Researcher: How does a nanobody grip a surface where small hydrophobic side chains lie among charged and polar ones? That is the problem on this lipoprotein from Pseudomonadota, where the site spans strands, loops and a helix.

The target sequence is: MKKVLGCLSLCIAISGCSNLTNPTSDATNISQLATAGSLSCKANELCPNVVVEWDKQQKDRLQIDVALSSTYEYYDITGMTFSVDNKLFSYEPVGKTQQKYINRLIPKRSSNTFVIPSLFLNELRNAKNVDLMIQTNKGTIKRPVYTPTQQSTLYQNFVRLIETLPRS

The starting nanobody is: QVQLQESGGGLVQAGGSLRLSCAASGSIDSIFRMGWYRQAPGKEREQVAGILFSDRARYADSVKGRFTISRDNDTVYLQMNSLKPEDTAVYYCAARLFRSSSGLNEYDYWGQGTQVTVSS

Predicted structure:
């Protein structure tokens, strides 16, 4: 087995380069994490992408990037609210919304960054219903993260973070 | 689909500099993070640096202050300064997509690697 095969085998050995054989994280050895999740959205809805980043050097907080990709419009992202079994957790962005042209297919990306306590993950442990609301200059976008009948990939990544990150 | 092409590796004396490039092609709008990993002979592959679509960068402790990751739309750069013999490794570019992931810190696409050799 060649040394290059180790990296390429992870991508190539599984049909379609799926992540089924990718290493799973161990909480005791993780220094930095970044993961992305989507929400449960209907086909013609604006669907936020959410990136969660954690760093061992700042273990008491999470950085959350929210991205809205649109054919037609840029947005100003002014707030983020989680509804966890009807209890609201609201956060302000740490900077101005970034608005970038990306490509002809999905031309307009609007994004902003939030810093939240990592202890927020404790609110999710026994939650039955979680919604994410993104406040914008063009209205609030509300999407389910988790319901009794539906889980988003964002929720699945929050569950993995709860299981992986050290408690504080 | 995304394809990654590294360049810029080579032989350099300790204290020198190199700049690695990773050109991404295909569905670059789908990439939320690009990064660099390295693997020295007989050692585990380790993360060197990563950069999000928002341009926020993170570094391994062993390279902080010496290496700088940056991004220009479809290309990611690793500026490596003050190189040491222990930086000798094959360096791999990697990309992660916004779409669903089966795990944390998993990368969806990898380049073939570029050799960096730092002589004393």

Modeller: All structures and binding effects here are model predictions, and experiments might show otherwise. Numbering runs sequentially along each chain, not by an antibody scheme. The starting nanobody is our reference until a variant betters it, and every swap is on the binder.

Researcher: How does swapping Arg33 to Thr and Phe98 to Gly change engagement?

Modeller: Predicted engagement weakens sharply. In the reference, Arg33 rests on target Ala34, and Phe98 covers target Asn49 and Val51. The variant has no reliable placement. Losing that much side-chain surface probably hurts, though neither swap can be singled out.

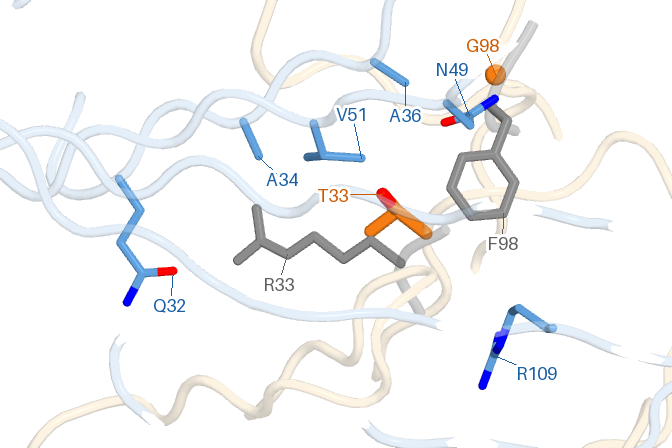
Arg33 to Thr and Phe98 to Gly near target Ala34, Asn49 and Val51, with old side chains gray, new ones orange and target residues blue. These views use one predicted model apiece and draw its polar contacts as dashes; the text goes by what most predictions agree on, which may be fewer bonds.

Researcher: In which direction do Ser102 to Arg and Asn105 to Gly push binding?

Modeller: Predicted binding stays about where it is, so the reference stands. Ser102's backbone hydrogen bond to target Arg160 goes, and Arg102 finds no lasting partner. Asn105 bonds to the backbone of target Gln32 and Ala34, whereas glycine only grazes target Pro23. The contacts don't explain why these losses cost so little.

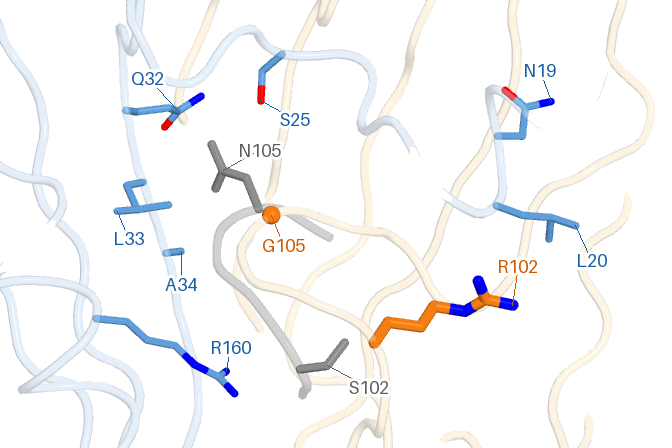
Ser102 to Arg and Asn105 to Gly near target Gln32, Ala34 and Arg160.

Researcher: True or false: Arg96 to Pro with Ser100 to Asn makes a weaker binder.

Modeller: True, it is predicted to be much weaker. Arg96 donates a hydrogen bond to the backbone of target Ala34, while Ser100 has no stable contact. The variant cannot be placed with confidence. Proline cannot supply that bond and may distort the base of CDR3.

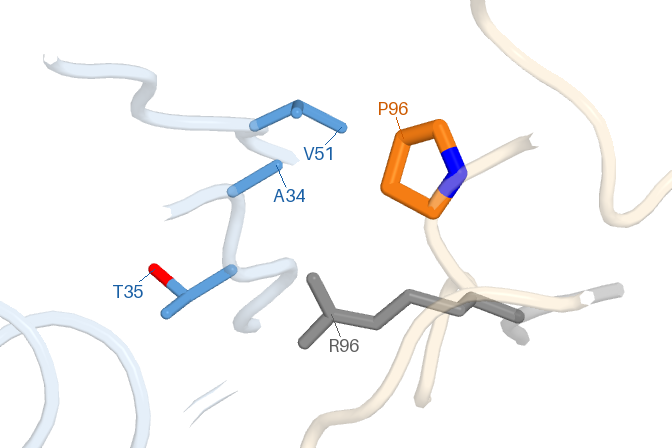
Arg96 to Pro near target Ala34, Thr35 and Val51.

Researcher: Are Phe53 to Gln and Asp55 to Asn worth keeping?

Modeller: No, expected binding declines steeply. Phe53 lies across target Val51, Asp65, Ala67, Arg109 and Ser111, and binder Asp55 forms a salt bridge with target Lys100. No dependable pose remains. The amides remove both a broad ring and a complementary charge, and either loss could matter.

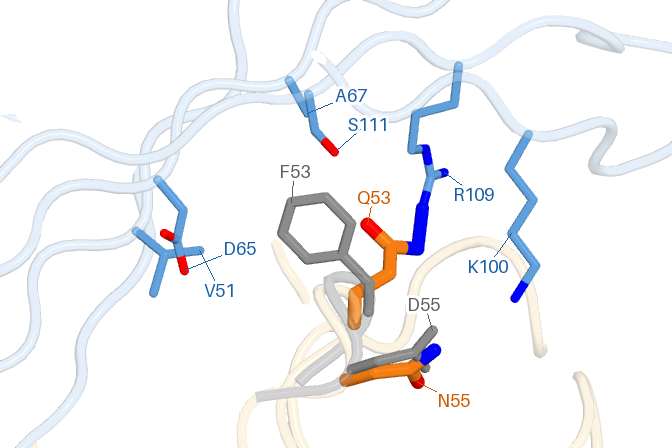
Phe53 to Gln and Asp55 to Asn near target Val51, Ala67, Lys100 and Arg109.

Researcher: What do Leu52 to Arg and Leu104 to Tyr do to engagement?

Modeller: They greatly weaken it in the prediction. Leu52 sits against target Val51, and Leu104 nestles among target Leu33, Thr35, Arg160, Leu161 and Thr164. The variant's position is uncertain. A charge beside valine, or a bulky ring against the helix, may fit poorly.

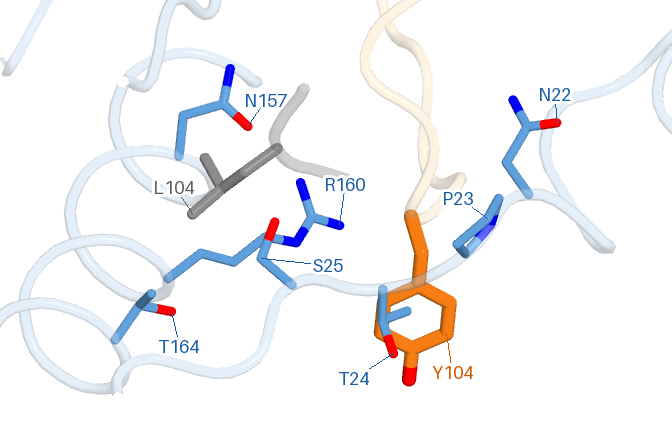
Leu104 to Tyr near target Arg160 and Thr164, with the variant overlaid on the reference pose.

Researcher: Which way does binding move with Ser102 to Gly and Leu104 to Pro?

Modeller: Upward in the model, and this variant becomes the reference. The binder shifts, and the backbone bond at 102 moves from target Arg160 to Asn157. Pro104 retains leucine's packing on target Leu33, Leu161 and Thr164. Binder Ser100 and Phe98 gain backbone bonds to target Asn157 and Gly37 respectively, although binder Leu52, Arg58 and Arg96 lose contacts. Flexible glycine and rigid proline may together shape CDR3 to suit the helix.

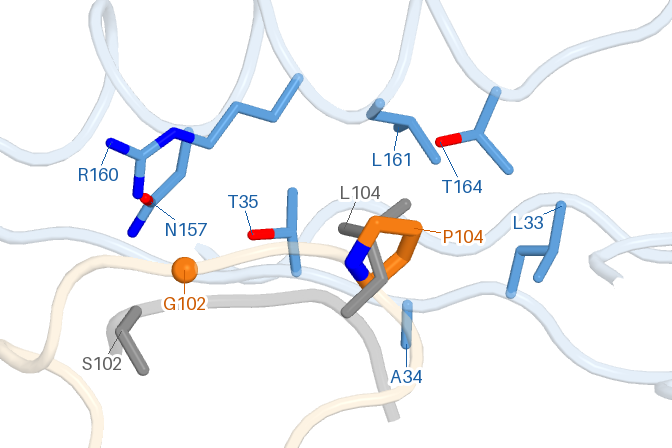
Ser102 to Gly and Leu104 to Pro near target Leu33, Asn157, Leu161 and Thr164.

Researcher: True or false: Phe32 to Trp with Gly102 to Arg weakens binding.

Modeller: True, predicted binding falls a long way. Phe32 fits against target Ala34, Thr35, Ala36 and Val51, and Gly102 bonds to target Asn157. The variant finds no convincing pose. Tryptophan may be too large, since Arg102 is tolerated earlier, but that is in a different loop context.

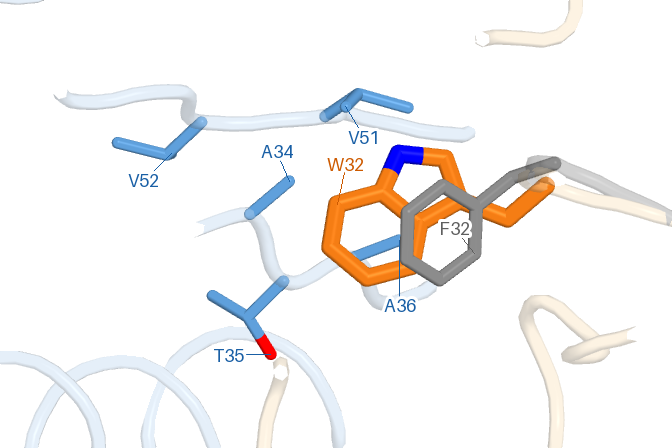
Phe32 to Trp near target Ala34, Ala36 and Val51, with the variant overlaid on the reference pose.

Researcher: Would Phe98 to Gln and Arg99 to Thr be worth adopting?

Modeller: No, modelled binding drops heavily. Gln98 hydrogen-bonds to target Asn49 but gives up the ring's packing there and on Val51, along with the backbone bond to Gly37. Thr99 loses arginine's hold on target Ser38. Binder Phe53 and Gly102 also shed contacts. The new polar bond apparently cannot repay these losses.

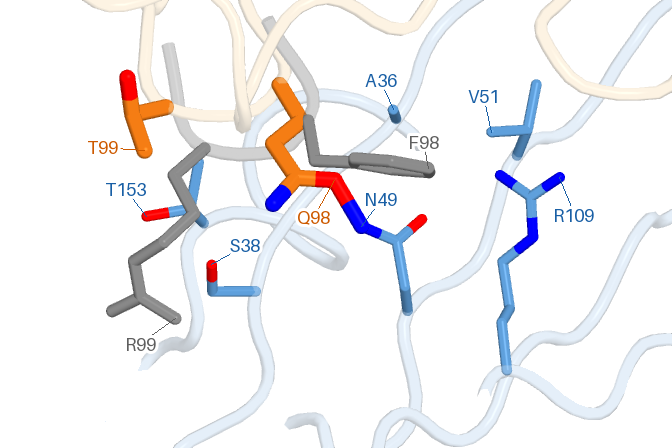
Phe98 to Gln and Arg99 to Thr near target Ser38, Asn49 and Val51.

Researcher: How do Tyr59 to Asp and Arg99 to Ile affect engagement?

Modeller: Computed engagement is far weaker. Tyr59 has no regular partner, while Arg99 lies against target Ser38 and hydrogen-bonds to it. There is no trustworthy pose for the variant. Isoleucine cannot make that side-chain bond, but Asp59 might also disturb the nanobody itself.

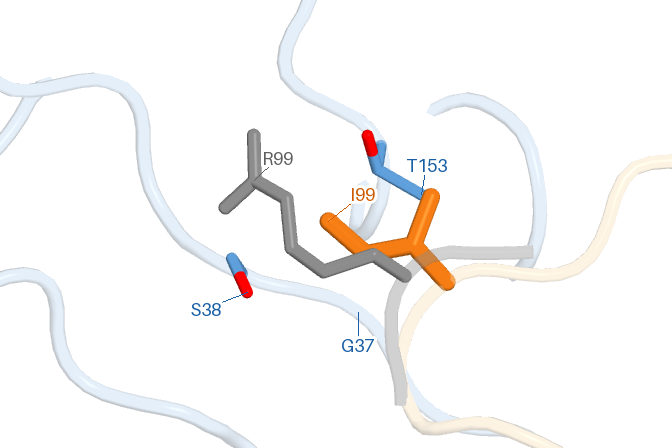
Arg99 to Ile near target Gly37, Ser38 and Thr153, with the variant overlaid on the reference pose.

Researcher: Where do Tyr59 to Phe and Ser100 to His take binding?

Modeller: Far downward, by prediction. Neither residue at 59 holds the target, and His100 lacks serine's backbone bond to target Asn157. The binder moves, and its Phe98, Arg99 and Gly102 lose their bonds to target Gly37, Ser38 and Asn157 respectively. Histidine's bulk may unsettle the loop, though it isn't tested alone.

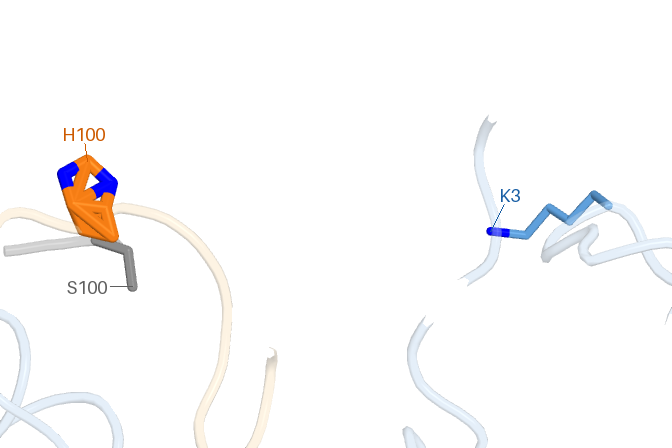
Ser100 to His, shown with target Lys3.

Researcher: True or false: Phe32 to Tyr with Arg56 to Asn gives a weaker binder.

Modeller: True, and the predicted loss is large. Tyr32 keeps most of the ring's packing and hydrogen-bonds to the backbone of target Ala34. Arg56 forms salt bridges with target Glu53 and Asp65 and bonds to Gln63, whereas Asn56 merely brushes Gln63. The pose changes, and binder Gly102 lets go of target Asn157. Losing the charge pairing seems the likelier cause.

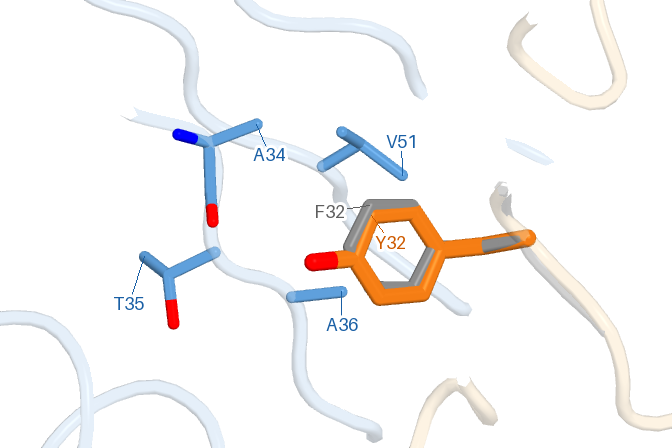
Phe32 to Tyr near target Ala34, Thr35, Ala36 and Val51, with the old binder overlaid on the new pose.

Researcher: Do Ser101 to Leu and Gly102 to Ser earn a place?

Modeller: No, expected binding is much poorer. Ser101 only skims target Asn157 and Arg160, while Gly102's backbone bonds to Asn157. The variant has no credible placement. The loop may favor glycine's freedom, or leucine may fit badly; these contacts don't settle it.

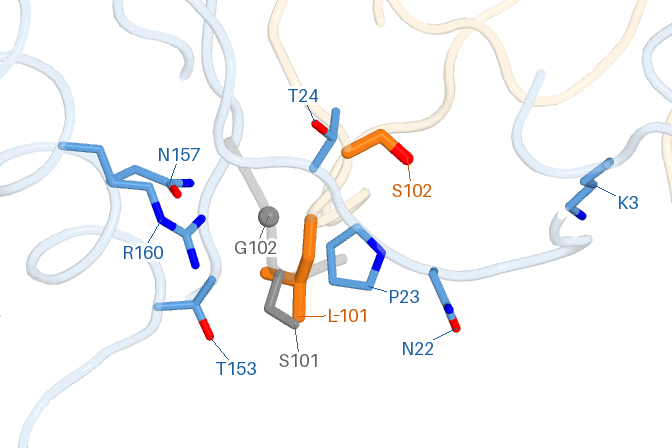
Ser101 to Leu and Gly102 to Ser near target Thr153, Asn157 and Arg160.

Researcher: How does engagement respond to Arg96 to Lys and Phe98 to Val?

Modeller: It weakens greatly in the model. Arg96 now makes only glancing contact with target Thr35 and Asn157, but Phe98 covers target Asn49 and Val51. The variant cannot be positioned reliably. Valine is hydrophobic yet short, so reach may matter at 98.

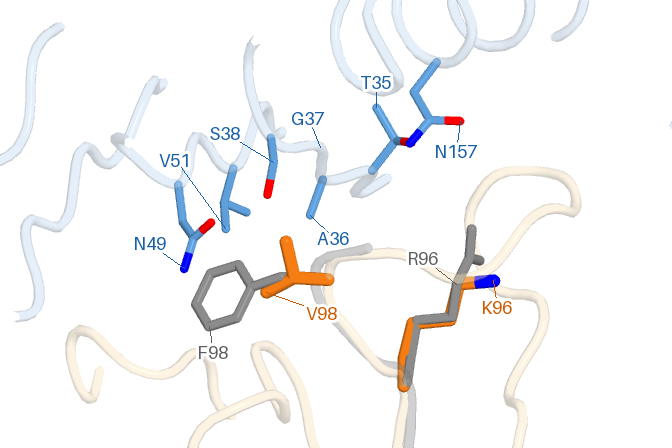
Arg96 to Lys and Phe98 to Val near target Thr35, Asn49 and Val51.

Researcher: In which direction do Arg96 to Asn and Ser101 to Ile push binding?

Modeller: Predicted binding rises, making this the new reference. Asn96 drops arginine's marginal contacts, while Ile101 settles against target Thr153 and Gln156, where serine only skimmed the helix. The pose adjusts: binder Arg33 and Leu52 gain contacts with target Gln32, and framework Gln47 bonds to target Ser31. Isoleucine's packing plausibly helps, but so might the smaller residue at 96. The earlier Leu101 variant cautions against crediting hydrophobicity alone.

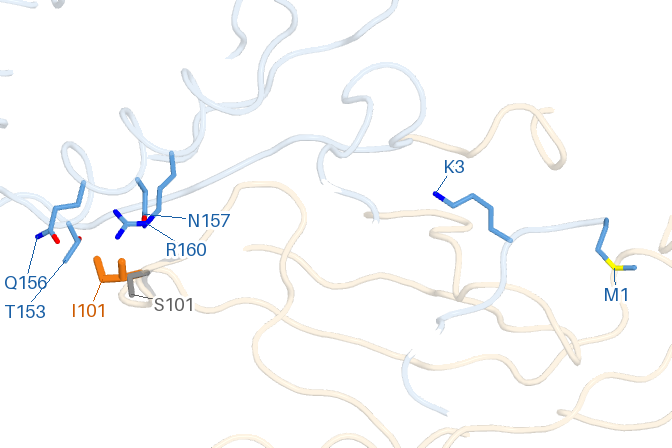
Ser101 to Ile near target Thr153, Gln156, Asn157 and Arg160.

Researcher: True or false: Asp29 to Ser with Arg56 to Asn weakens binding.

Modeller: True, it is predicted to be weaker. Asp29 hydrogen-bonds to target Asn103 and, through backbone, Arg109; serine hardly reaches them. Asn56 bonds to target Glu53 and Gln63 but forfeits arginine's salt bridges. Neutral hydrogen bonds may be a poor substitute on this acidic patch.

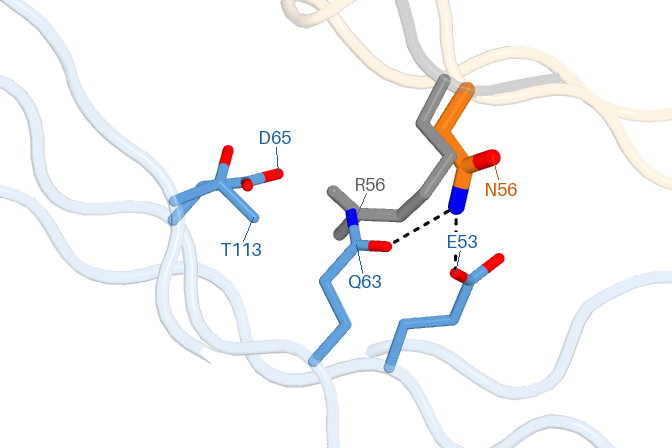
Arg56 to Asn near target Glu53, Gln63 and Asp65.

Researcher: Are Ile51 to Leu and Leu52 to Tyr worth carrying forward?

Modeller: No, computed binding declines sharply. Ile51 makes a backbone bond to target Gln32, and Leu52 tucks among target Gln32, Val51 and Glu53. No well-defined pose emerges. Tyrosine may crowd that space, or Leu51 may displace the binder's backbone.

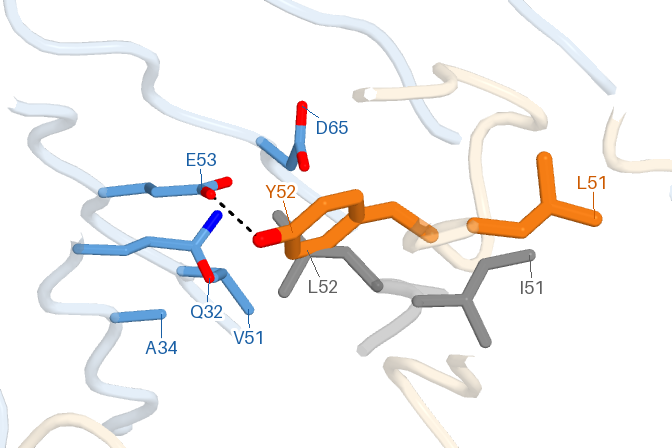
Ile51 to Leu and Leu52 to Tyr near target Gln32, Val51 and Glu53.

Researcher: How do Tyr59 to Lys and Gly102 to Gln change engagement?

Modeller: Predicted engagement is essentially unchanged, and the reference stays. Lys59, like tyrosine, only grazes target Ser31. Gln102 preserves the backbone bond to target Asn157 and adds a side-chain bond, with no evident benefit. Glycine therefore seems not to be essential here.

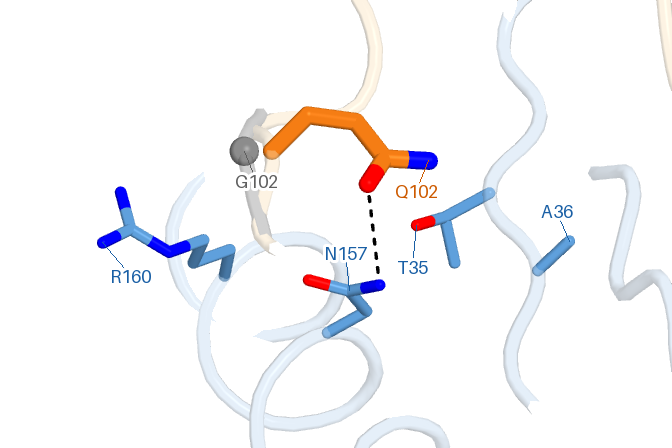
Gly102 to Gln near target Asn157 and Arg160.

Researcher: Which way do Phe32 to Tyr and Ser54 to Thr move binding?

Modeller: Hardly at all in the prediction, so neither is adopted. Tyr32 still covers target Thr35, Ala36 and Val51, though not Ala34. Thr54 stays against target Asp65 but loses serine's hydrogen bond. Tolerating tyrosine here points toward Asn56 in their earlier pairing, although the references differ.

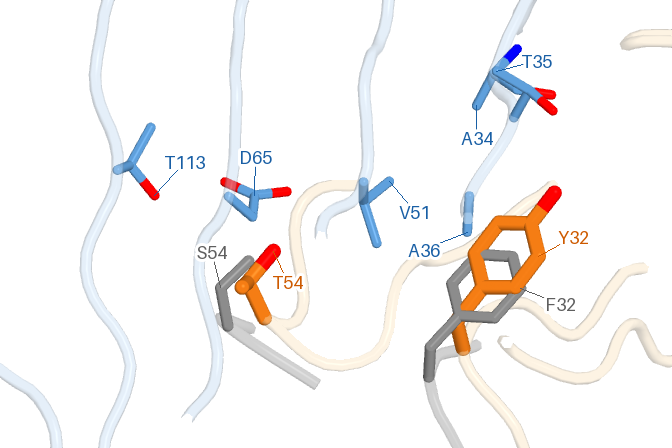
Phe32 to Tyr and Ser54 to Thr near target Ala36, Val51 and Asp65.

Researcher: Which design comes out best overall?

Modeller: The one carrying Arg96 to Asn, Ser101 to Ile, Ser102 to Gly and Leu104 to Pro. It has a confidently modelled interface and is predicted to bind far better than the start.

Its sequence is: QVQLQESGGGLVQAGGSLRLSCAASGSIDSIFRMGWYRQAPGKEREQVAGILFSDRARYADSVKGRFTISRDNDTVYLQMNSLKPEDTAVYYCAANLFRSIGGPNEYDYWGQGTQVTVSS

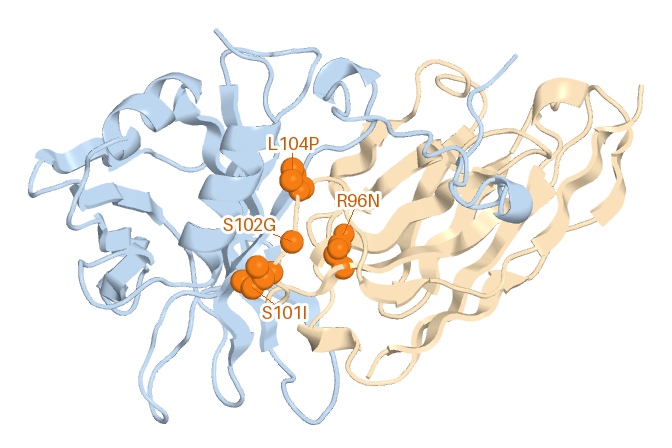
The whole final complex, with the target pale blue, the binder pale orange and side chains that differ from the start as orange spheres.

Researcher: What does this target want from a binder?

Modeller: The predictions favor hydrophobic cover around target Val51, from binder Phe53, Phe98, Leu52 and Phe32, with tyrosine tolerated at 32. Around that core they favor complementary charges: binder Arg56 and Arg58 facing target Glu53, Asp65 and Asp55, and binder Asp55 facing target Lys100. Along the target helix, they favor nonpolar Ile101 and Pro104, with backbone bonds from binder Ser100 and position 102 to target Asn157.

They argue against shrinking the aromatic rings, neutralizing the salt bridges, replacing binder Arg99, enlarging Leu52, or putting tryptophan at 32 or tyrosine at 104. Because the swaps come in pairs, each preference remains an inference.